Interviewer: The target is a PadR family transcriptional regulator from Halomarina oriensis, possibly just one domain of it.

Target sequence: MNQLTGFQRDLLWTVADIQPAIGQEIKRELEEEGYEVVTHGRFYPNMDELVSAGLVEKHVQVPDLRTNTYTLTDEGHRVLEERKRWEADRANPPAQVTAD

Starting minibinder: SPRERRRRALRIARKRISWEAEDNGGTVEEFLRAAENGELSPEGEAFIQRLILHLRLQGFSFDSDDFDEEDRQDAALIKRALQRYLGQ

Predicted structure:
């Protein structure tokens, strides 16, 4: 299992929180949770890495709309559960997705 | 807790609806009315389908006894707007 950056982990949590969702919705949620502007050039390469790593699945759910939706895979869920346990064991690590 | 999860699911649904309404240049009330009346664009209908799938994944119920008055009003408005799609 590859190590995730902090941004990739926050991205993965955001997918888990609002899936199924399109990229714009995920970007907006990240920005609402405390990220400043999440640029196209930061967002999509990092999402593609999560898809390539098998943690996120990209779908065309409404073919006529030309937007992809994203969902969490079973492995993505397991990675987040492991992270949750890791955080509980260490007590009070920084919480990027749910700020304050 | 299951109560907190249901409330969070409702808050997320409301927030996503407001984003979609803003993208259409209108209010939440106008968007929900259009959904109720079958007047949404294909993009709006795709949004409704994503919203319904999200709510199902969360185990959400519009009729939860746990809702306070404000949440009950929000749930009722959303349920009414989605009725055309919930039997699909």
């Amino acid at each position: 299992m590859n190590q995730l950056t902090g941004f990739q982990r926050d991205l993965l949590w955001t997918v888990a929180d609002i899936q199924p969702a399109i990229g714009q919705e995920i970007k907006r949620e990240l920005e609402e949770e405390g990220y400043e502007v999440v640029t196209h050039g930061r967002f999509y390469p990092n999402m593609d890495e999560l898809v390539s790593a098998g943690l996120v699945e990209k779908h065309v759910q409404v073919p006529d709309l030309r937007t992809n939706t994203y969902t969490l895979t079973d492995e993505g869920h397991r990675v987040l559960e492991e992270r949750k346990r890791w955080e509980a064991d260490r007590a009070n690590p920084p919480a990027q997705v749910t700020a304050d | 807790s299951p109560r907190e999860r249901r409330r969070r699911a409702l808050r997320i649904a409301r927030k996503r609806i407001s984003w979609e309404a803003e993208d259409n240049g209108g209010t939440v009330e106008e968007f929900l009315r259009a959904a109720e009346n079958g007047e949404l664009s294909p993009e709006g209908e795709a949004f409704i389908q994503r919203l319904i799938l999200h709510l199902r994944l969360q185990g959400f119920s519009f009729d939860s006894d746990d809702f306070d008055e404000e949440d009950r009003q929000d749930a009722a408005l959303i349920k009414r707007a989605l009725q055309r799609y919930l039997g699909q």

Designer: Every structure here, and every gain, loss or neutral effect, is a computational estimate rather than a measurement.

Interviewer: Take R16A. In the binder's first helix, R16 hydrogen-bonds to the backbone of target I18 and P20 and forms a salt bridge with target E25. Is the substitution beneficial, detrimental or neutral?

Designer: It is predicted to be strongly detrimental, and no reliable bound arrangement emerges. Alanine has neither the reach nor the charge to replace those interactions, which probably explains the loss.

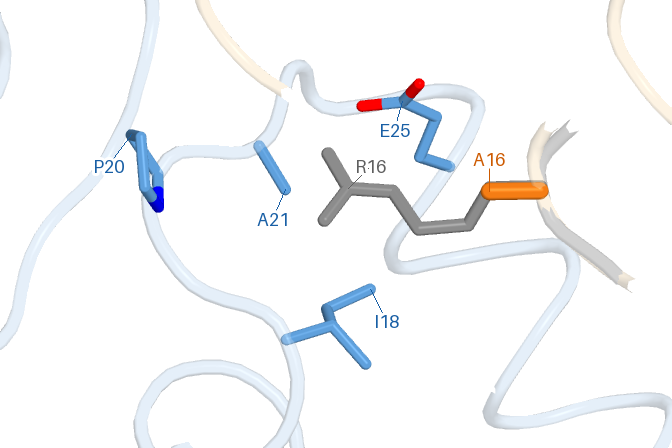
R16A overlaid on the earlier pose near target I18, P20, A21 and E25, with the old side chain gray, the new one orange and target residues blue. Each close-up shows one of several predicted models, with close polar atoms joined by dashes; the description keeps to bonds found in a majority of the models.

Interviewer: If R16H replaces that same arginine, does the binder hold onto the target any differently?

Designer: Yes, it is predicted to lose much of its hold, and its placement becomes uncertain. Histidine can donate hydrogen bonds, but it is shorter and mostly uncharged, so it is unlikely to serve both the target's backbone and E25.

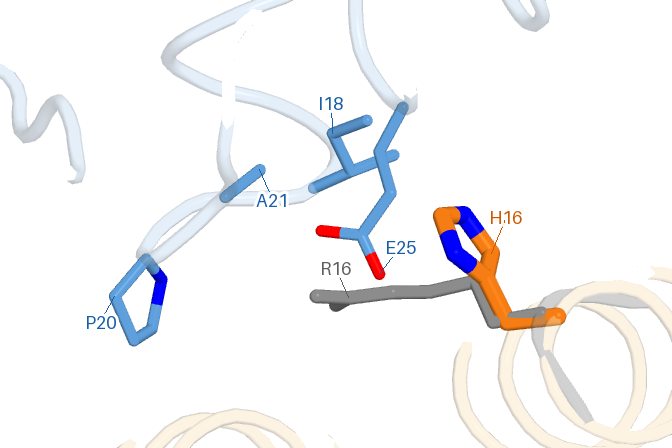
R16H overlaid on the earlier pose near target I18, P20, A21 and E25.

Interviewer: Next door, binder K15 forms a salt bridge with target E29. Tighter or looser binding after K15M?

Designer: Far looser, by the prediction, with no dependable docking. Methionine keeps a long, flexible chain but drops the charge, which seems to matter against this acidic target helix.

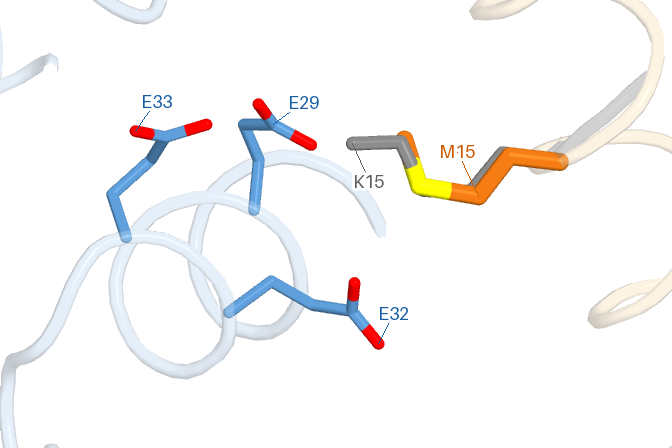
K15M overlaid on the earlier pose near target E29, E32 and E33.

Interviewer: R16M replaces the arginine that bonds to the target's backbone and E25, while A46L changes a residue in the binder's third helix with no consistent contact. Do they make a better binder?

Designer: No, a much worse one in the prediction, with no trustworthy complex. Methionine cannot reproduce arginine's polar bonds, which fits the other results at 16, but the leucine could contribute too.

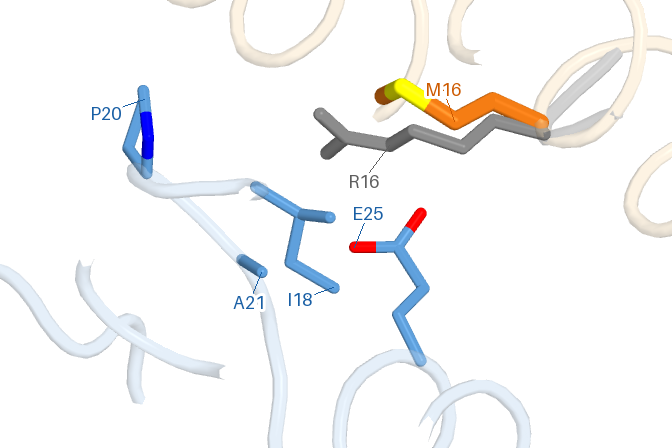
R16M, from the design with A46L, overlaid on the earlier pose near target I18, P20, A21 and E25.

Interviewer: K15L replaces the partner of target E29, and L57I changes a third-helix leucine resting against target Q19. Does the pair favour or disfavour binding?

Designer: It is computed to disfavour binding heavily, leaving the binder's position unresolved. Losing the charge at 15 is again a plausible cause. Isoleucine also suits helices less well than leucine, and the two effects cannot be separated.

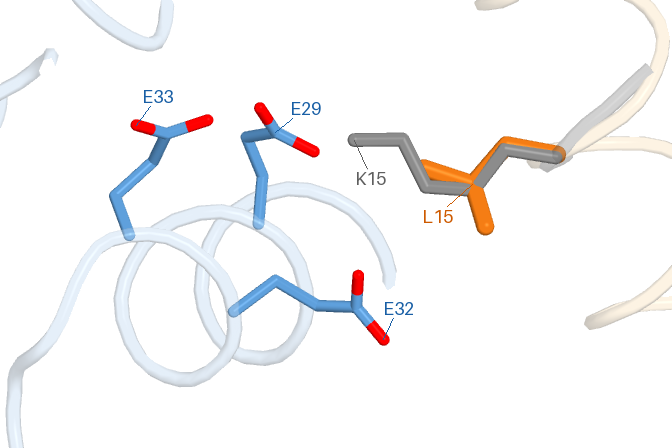
K15L, from the design with L57I, overlaid on the earlier pose near target E29, E32 and E33.

Interviewer: Binder R50, in the third helix, lies against target P20 and I22 and also pairs with target E25. Will R50Y let the binder engage more strongly?

Designer: No, far less strongly in the prediction, and no convincing binding mode appears. Tyrosine gives up the salt bridge and puts a rigid ring beside the target's loop, where it may fit poorly.

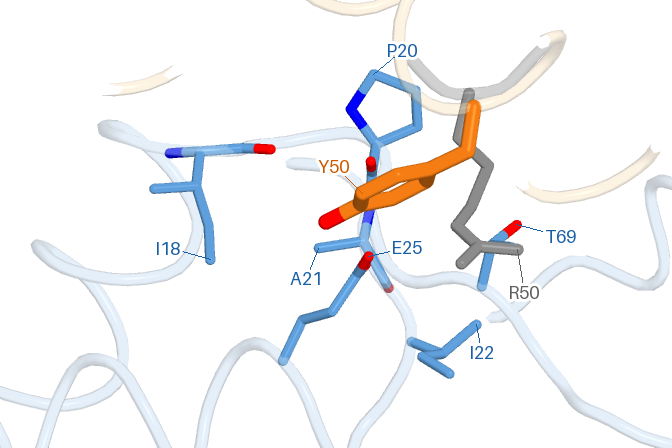
R50Y overlaid on the earlier pose near target I18, P20, A21, I22, E25 and T69.

Interviewer: R16D changes the arginine serving target I18, P20 and E25, and E43L replaces a third-helix glutamate with no regular partner. Which label fits: beneficial, detrimental or neutral?

Designer: Severely detrimental, as computed, with no credible placement. Aspartate would probably repel target E25 and cannot donate hydrogen bonds to backbone carbonyls. The share due to E43L is unknown. The starting sequence remains the best design so far.

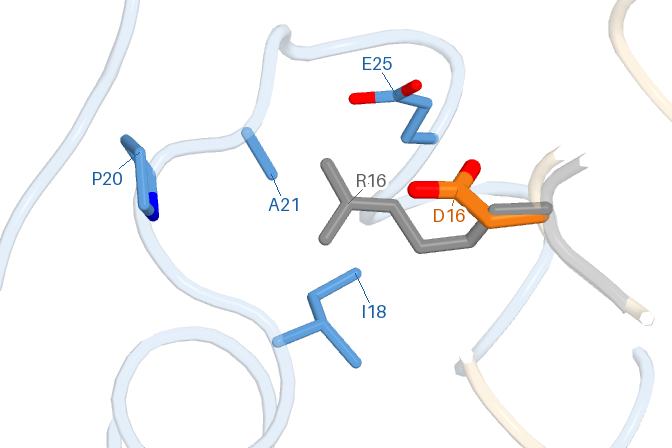
R16D, from the design with E43L, overlaid on the earlier pose near target I18, P20, A21 and E25.

Interviewer: Binder E20, in the first helix, has no lasting contact with the target. Does E20A change the binder's hold?

Designer: Yes, it is predicted to hold on better, and this becomes the best design so far. The alanine has no lasting contact either, so contacts don't explain the gain. It may stabilise the helix, or removing a negative charge may help near an acidic target.

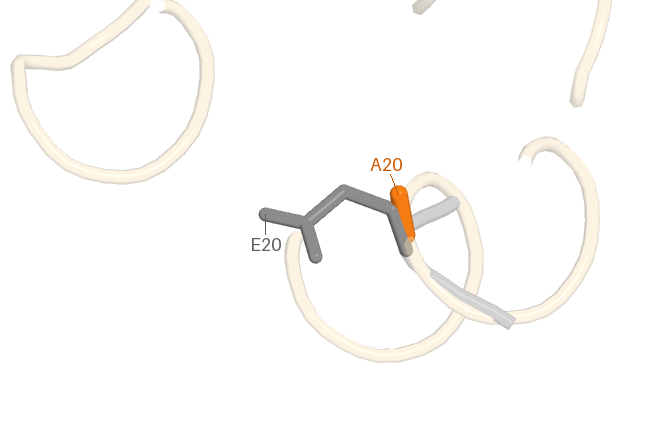
E20A, with no target residue close enough to be drawn.

Interviewer: With E20A carried forward, consider H54F. This third-helix histidine sits against target I18 and hydrogen-bonds to the backbone of target Q19. Tighter or looser?

Designer: Tighter, according to the prediction, so H54F joins the best design so far. Phenylalanine loses the hydrogen bond but stays against I18. A larger, nonpolar ring presumably suits that isoleucine well enough to outweigh the loss.

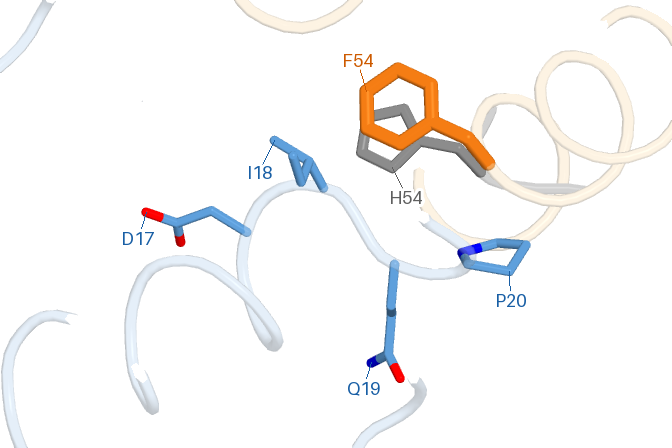
H54F beside target D17, I18, Q19 and P20.

Interviewer: In that design, binder R50 lies along target P20, A21 and I22 and keeps its salt bridge to E25. Does R50Q make a better binder?

Designer: No, the predicted binding is much worse. Glutamine only grazes target P20, Q61 and T69. Being shorter and neutral, it appears to give up both the loop contact and the salt bridge with little in return.

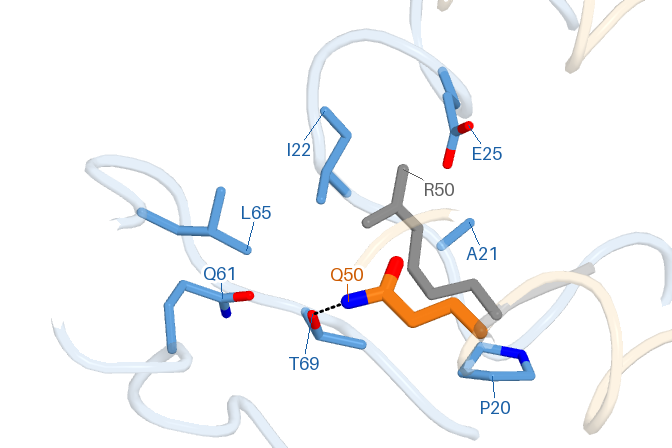
R50Q beside target P20, A21, I22, E25, Q61, L65 and T69.

Interviewer: R16K changes the arginine bonded to target I18, P20 and E25. It comes with E22D, at a first-helix glutamate that just brushes target R28. Does this favour or disfavour binding?

Designer: Neither, as modelled, so the pair is not kept. Lysine preserves the backbone hydrogen bonds and the salt bridge, and also leans on target I18, while the aspartate has no stable contact. Binder W19 loses touch with target E32, and binder R50 with target P20 and A21. Position 16 seems to need a long, positive hydrogen-bond donor, which lysine can supply.

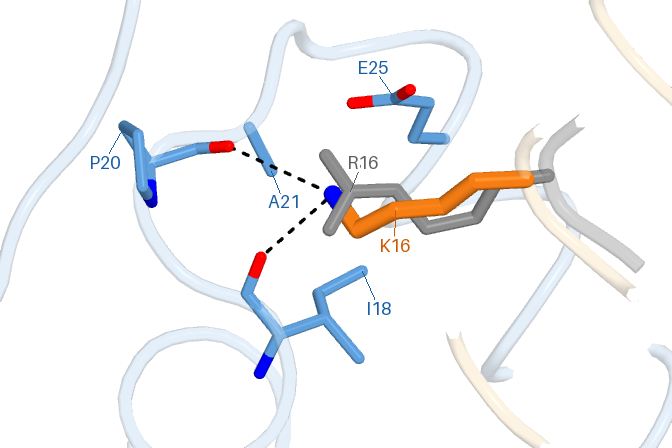
R16K, from the design with E22D, beside target I18, P20, A21 and E25.

Interviewer: E43K changes a glutamate that skims target R66, and R50P replaces the arginine spanning the target's loop and E25. Will the binder engage more strongly?

Designer: No, it is expected to engage about as strongly, and neither substitution is kept. The lysine still only skims R66, and the proline meets target T69. Binder R16 gains close contact with target A21 and E25, and binder A46 with target T67, while binder K15 and W19 no longer rest against target E32.

This is surprising, since proline tends to disrupt helices. The rearranged contacts or the added lysine may compensate, so the salt bridge from 50 is not indispensable in every setting.

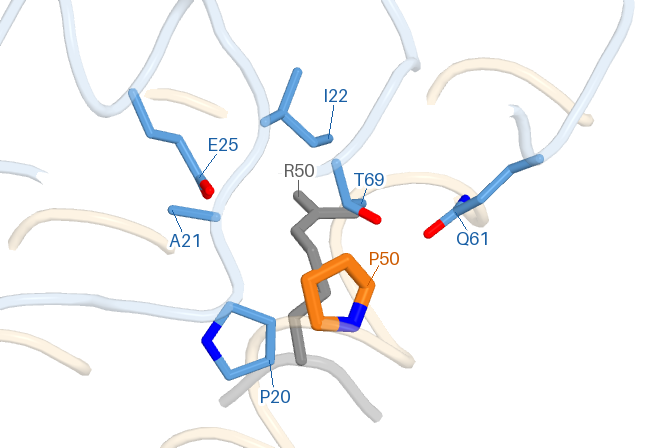
R50P, from the design with E43K, beside target P20, A21, I22, E25, Q61 and T69.

Interviewer: R8Y replaces a first-helix arginine paired with target D17, and F54Q replaces the ring against target I18. Beneficial, detrimental or neutral?

Designer: Very detrimental in the prediction, which finds no settled way to dock the binder. Removing a salt bridge and a hydrophobic contact together could account for it, but neither substitution can be singled out.

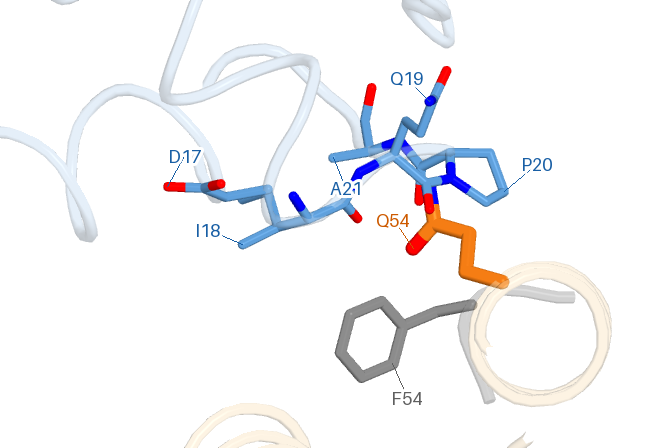
F54Q, from the design with R8Y, overlaid on the earlier pose near target D17, I18, Q19, P20 and A21.

Interviewer: In the binder's third helix, L53 rests against target P20, and Q58 makes only glancing contact with target D17. With L53E and Q58R, does the hold change?

Designer: Yes, the predicted hold improves, and both enter the best design so far. The glutamate still lies against P20, and the arginine hydrogen-bonds to the backbone of target A16 and D17. Binder P42 and E43 now meet target L65, and binder A46 makes a backbone hydrogen bond with target Q61, though binder R50 leaves P20.

Arginine is well suited to the exposed carbonyls near the end of a target helix. That is a plausible reason, but the credit belongs to the pair.

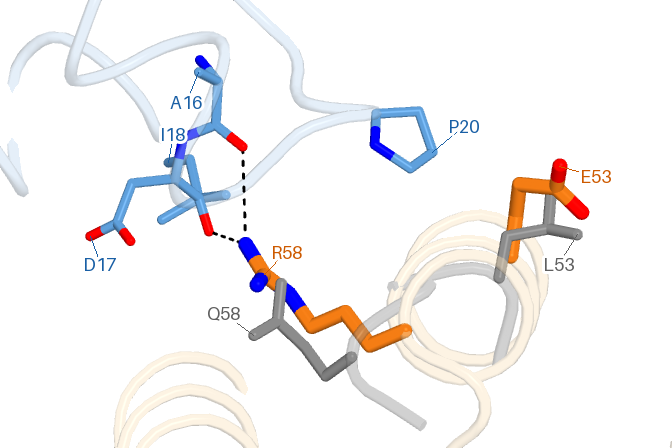
Q58R and L53E beside target A16, D17, I18 and P20.

Interviewer: Building on that, E22W replaces the binder glutamate that brushes target R28. Tighter or looser?

Designer: The prediction is much looser. Tryptophan finds no consistent partner, binder W19 loses contact with target E25, and binder P42 and E43 come away from target L65. The bulky ring may disturb how the binder sits, though the contacts don't show how.

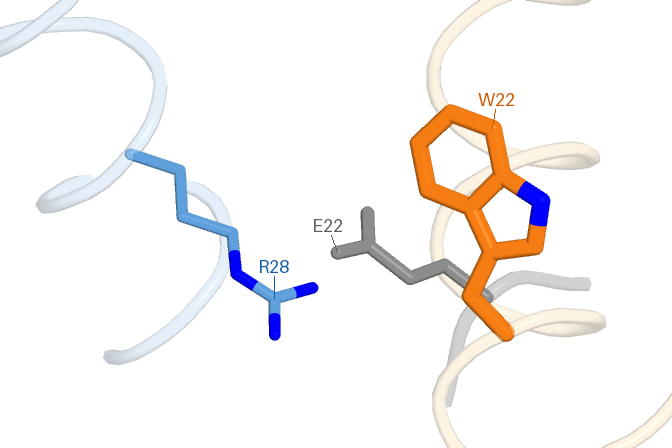
E22W near target R28.

Interviewer: R8H changes the arginine that forms a salt bridge with target D17. Does it make a better binder?

Designer: No, the predicted binding is essentially unchanged, so R8 stays. Histidine hydrogen-bonds to D17 and nestles against it, which apparently substitutes for the salt bridge.

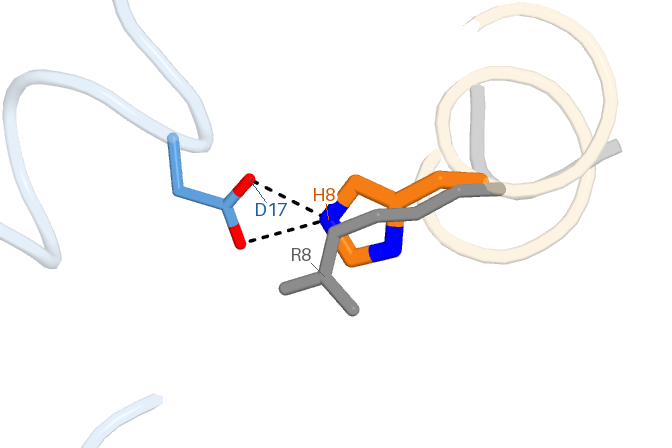
R8H beside target D17.

Interviewer: E22K reverses the charge of the binder residue at the fringe of target R28. Does it favour or disfavour binding?

Designer: It is predicted to do neither and is not carried forward. Lysine makes no persistent contact. Charge seems unimportant here, which makes tryptophan's bulk or hydrophobicity the likelier cause of its penalty.

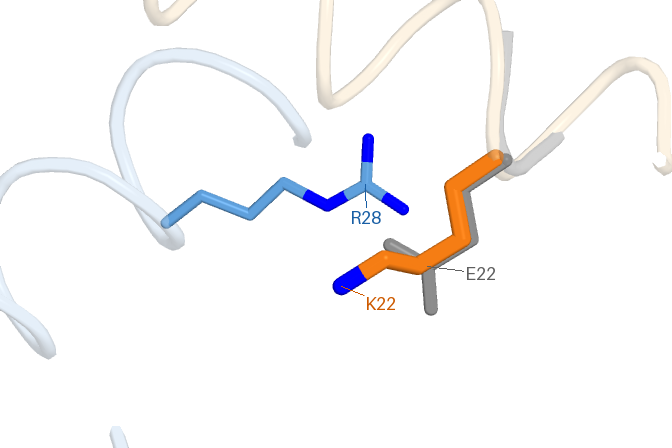
E22K near target R28.

Interviewer: Which design is best overall?

Designer: The one carrying E20A, H54F, L53E and Q58R. It is predicted to bind far better than the start, with a confidently modelled interface.

Final sequence: SPRERRRRALRIARKRISWAAEDNGGTVEEFLRAAENGELSPEGEAFIQRLIEFLRLRGFSFDSDDFDEEDRQDAALIKRALQRYLGQ

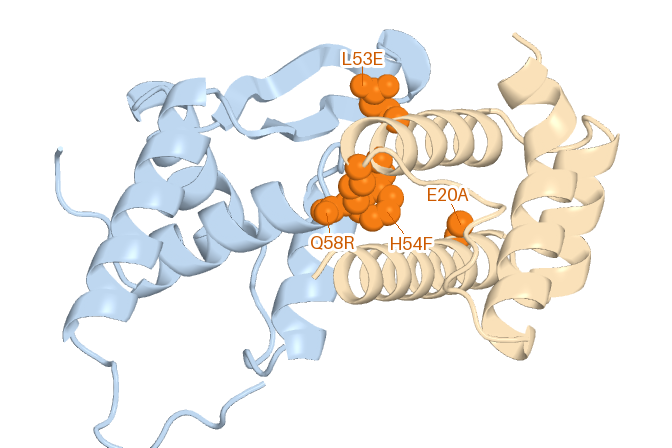
The whole final complex, with the target pale blue, the binder pale orange and side chains that differ from the start as orange spheres.

Interviewer: What does this target want from a binder?

Designer: The predictions favour long, positive side chains facing its acidic residues and exposed backbone. Binder position 16 wants arginine, or perhaps lysine, to link target E25 with the backbone of I18 and P20. Lysine at 15 serves target E29 and E32, and either arginine or histidine at 8 serves target D17. Arginine at 58, arriving with glutamate at 53, reaches the backbone of target A16 and D17. Arginine is also the best-supported choice at 50, although proline is tolerated alongside E43K.

The favoured nonpolar contacts are binder F54 and I12 against target I18. Binder W19 along the target's acidic helix, D23 paired with target R28, and L57 against target Q19 also belong to the modelled interface, though none is varied alone. Away from the contacts, alanine is preferred to glutamate at 20.

The predictions argue against neutral or acidic replacements at 16, hydrophobic ones at 15, tyrosine or glutamine at 50, and tryptophan at 22.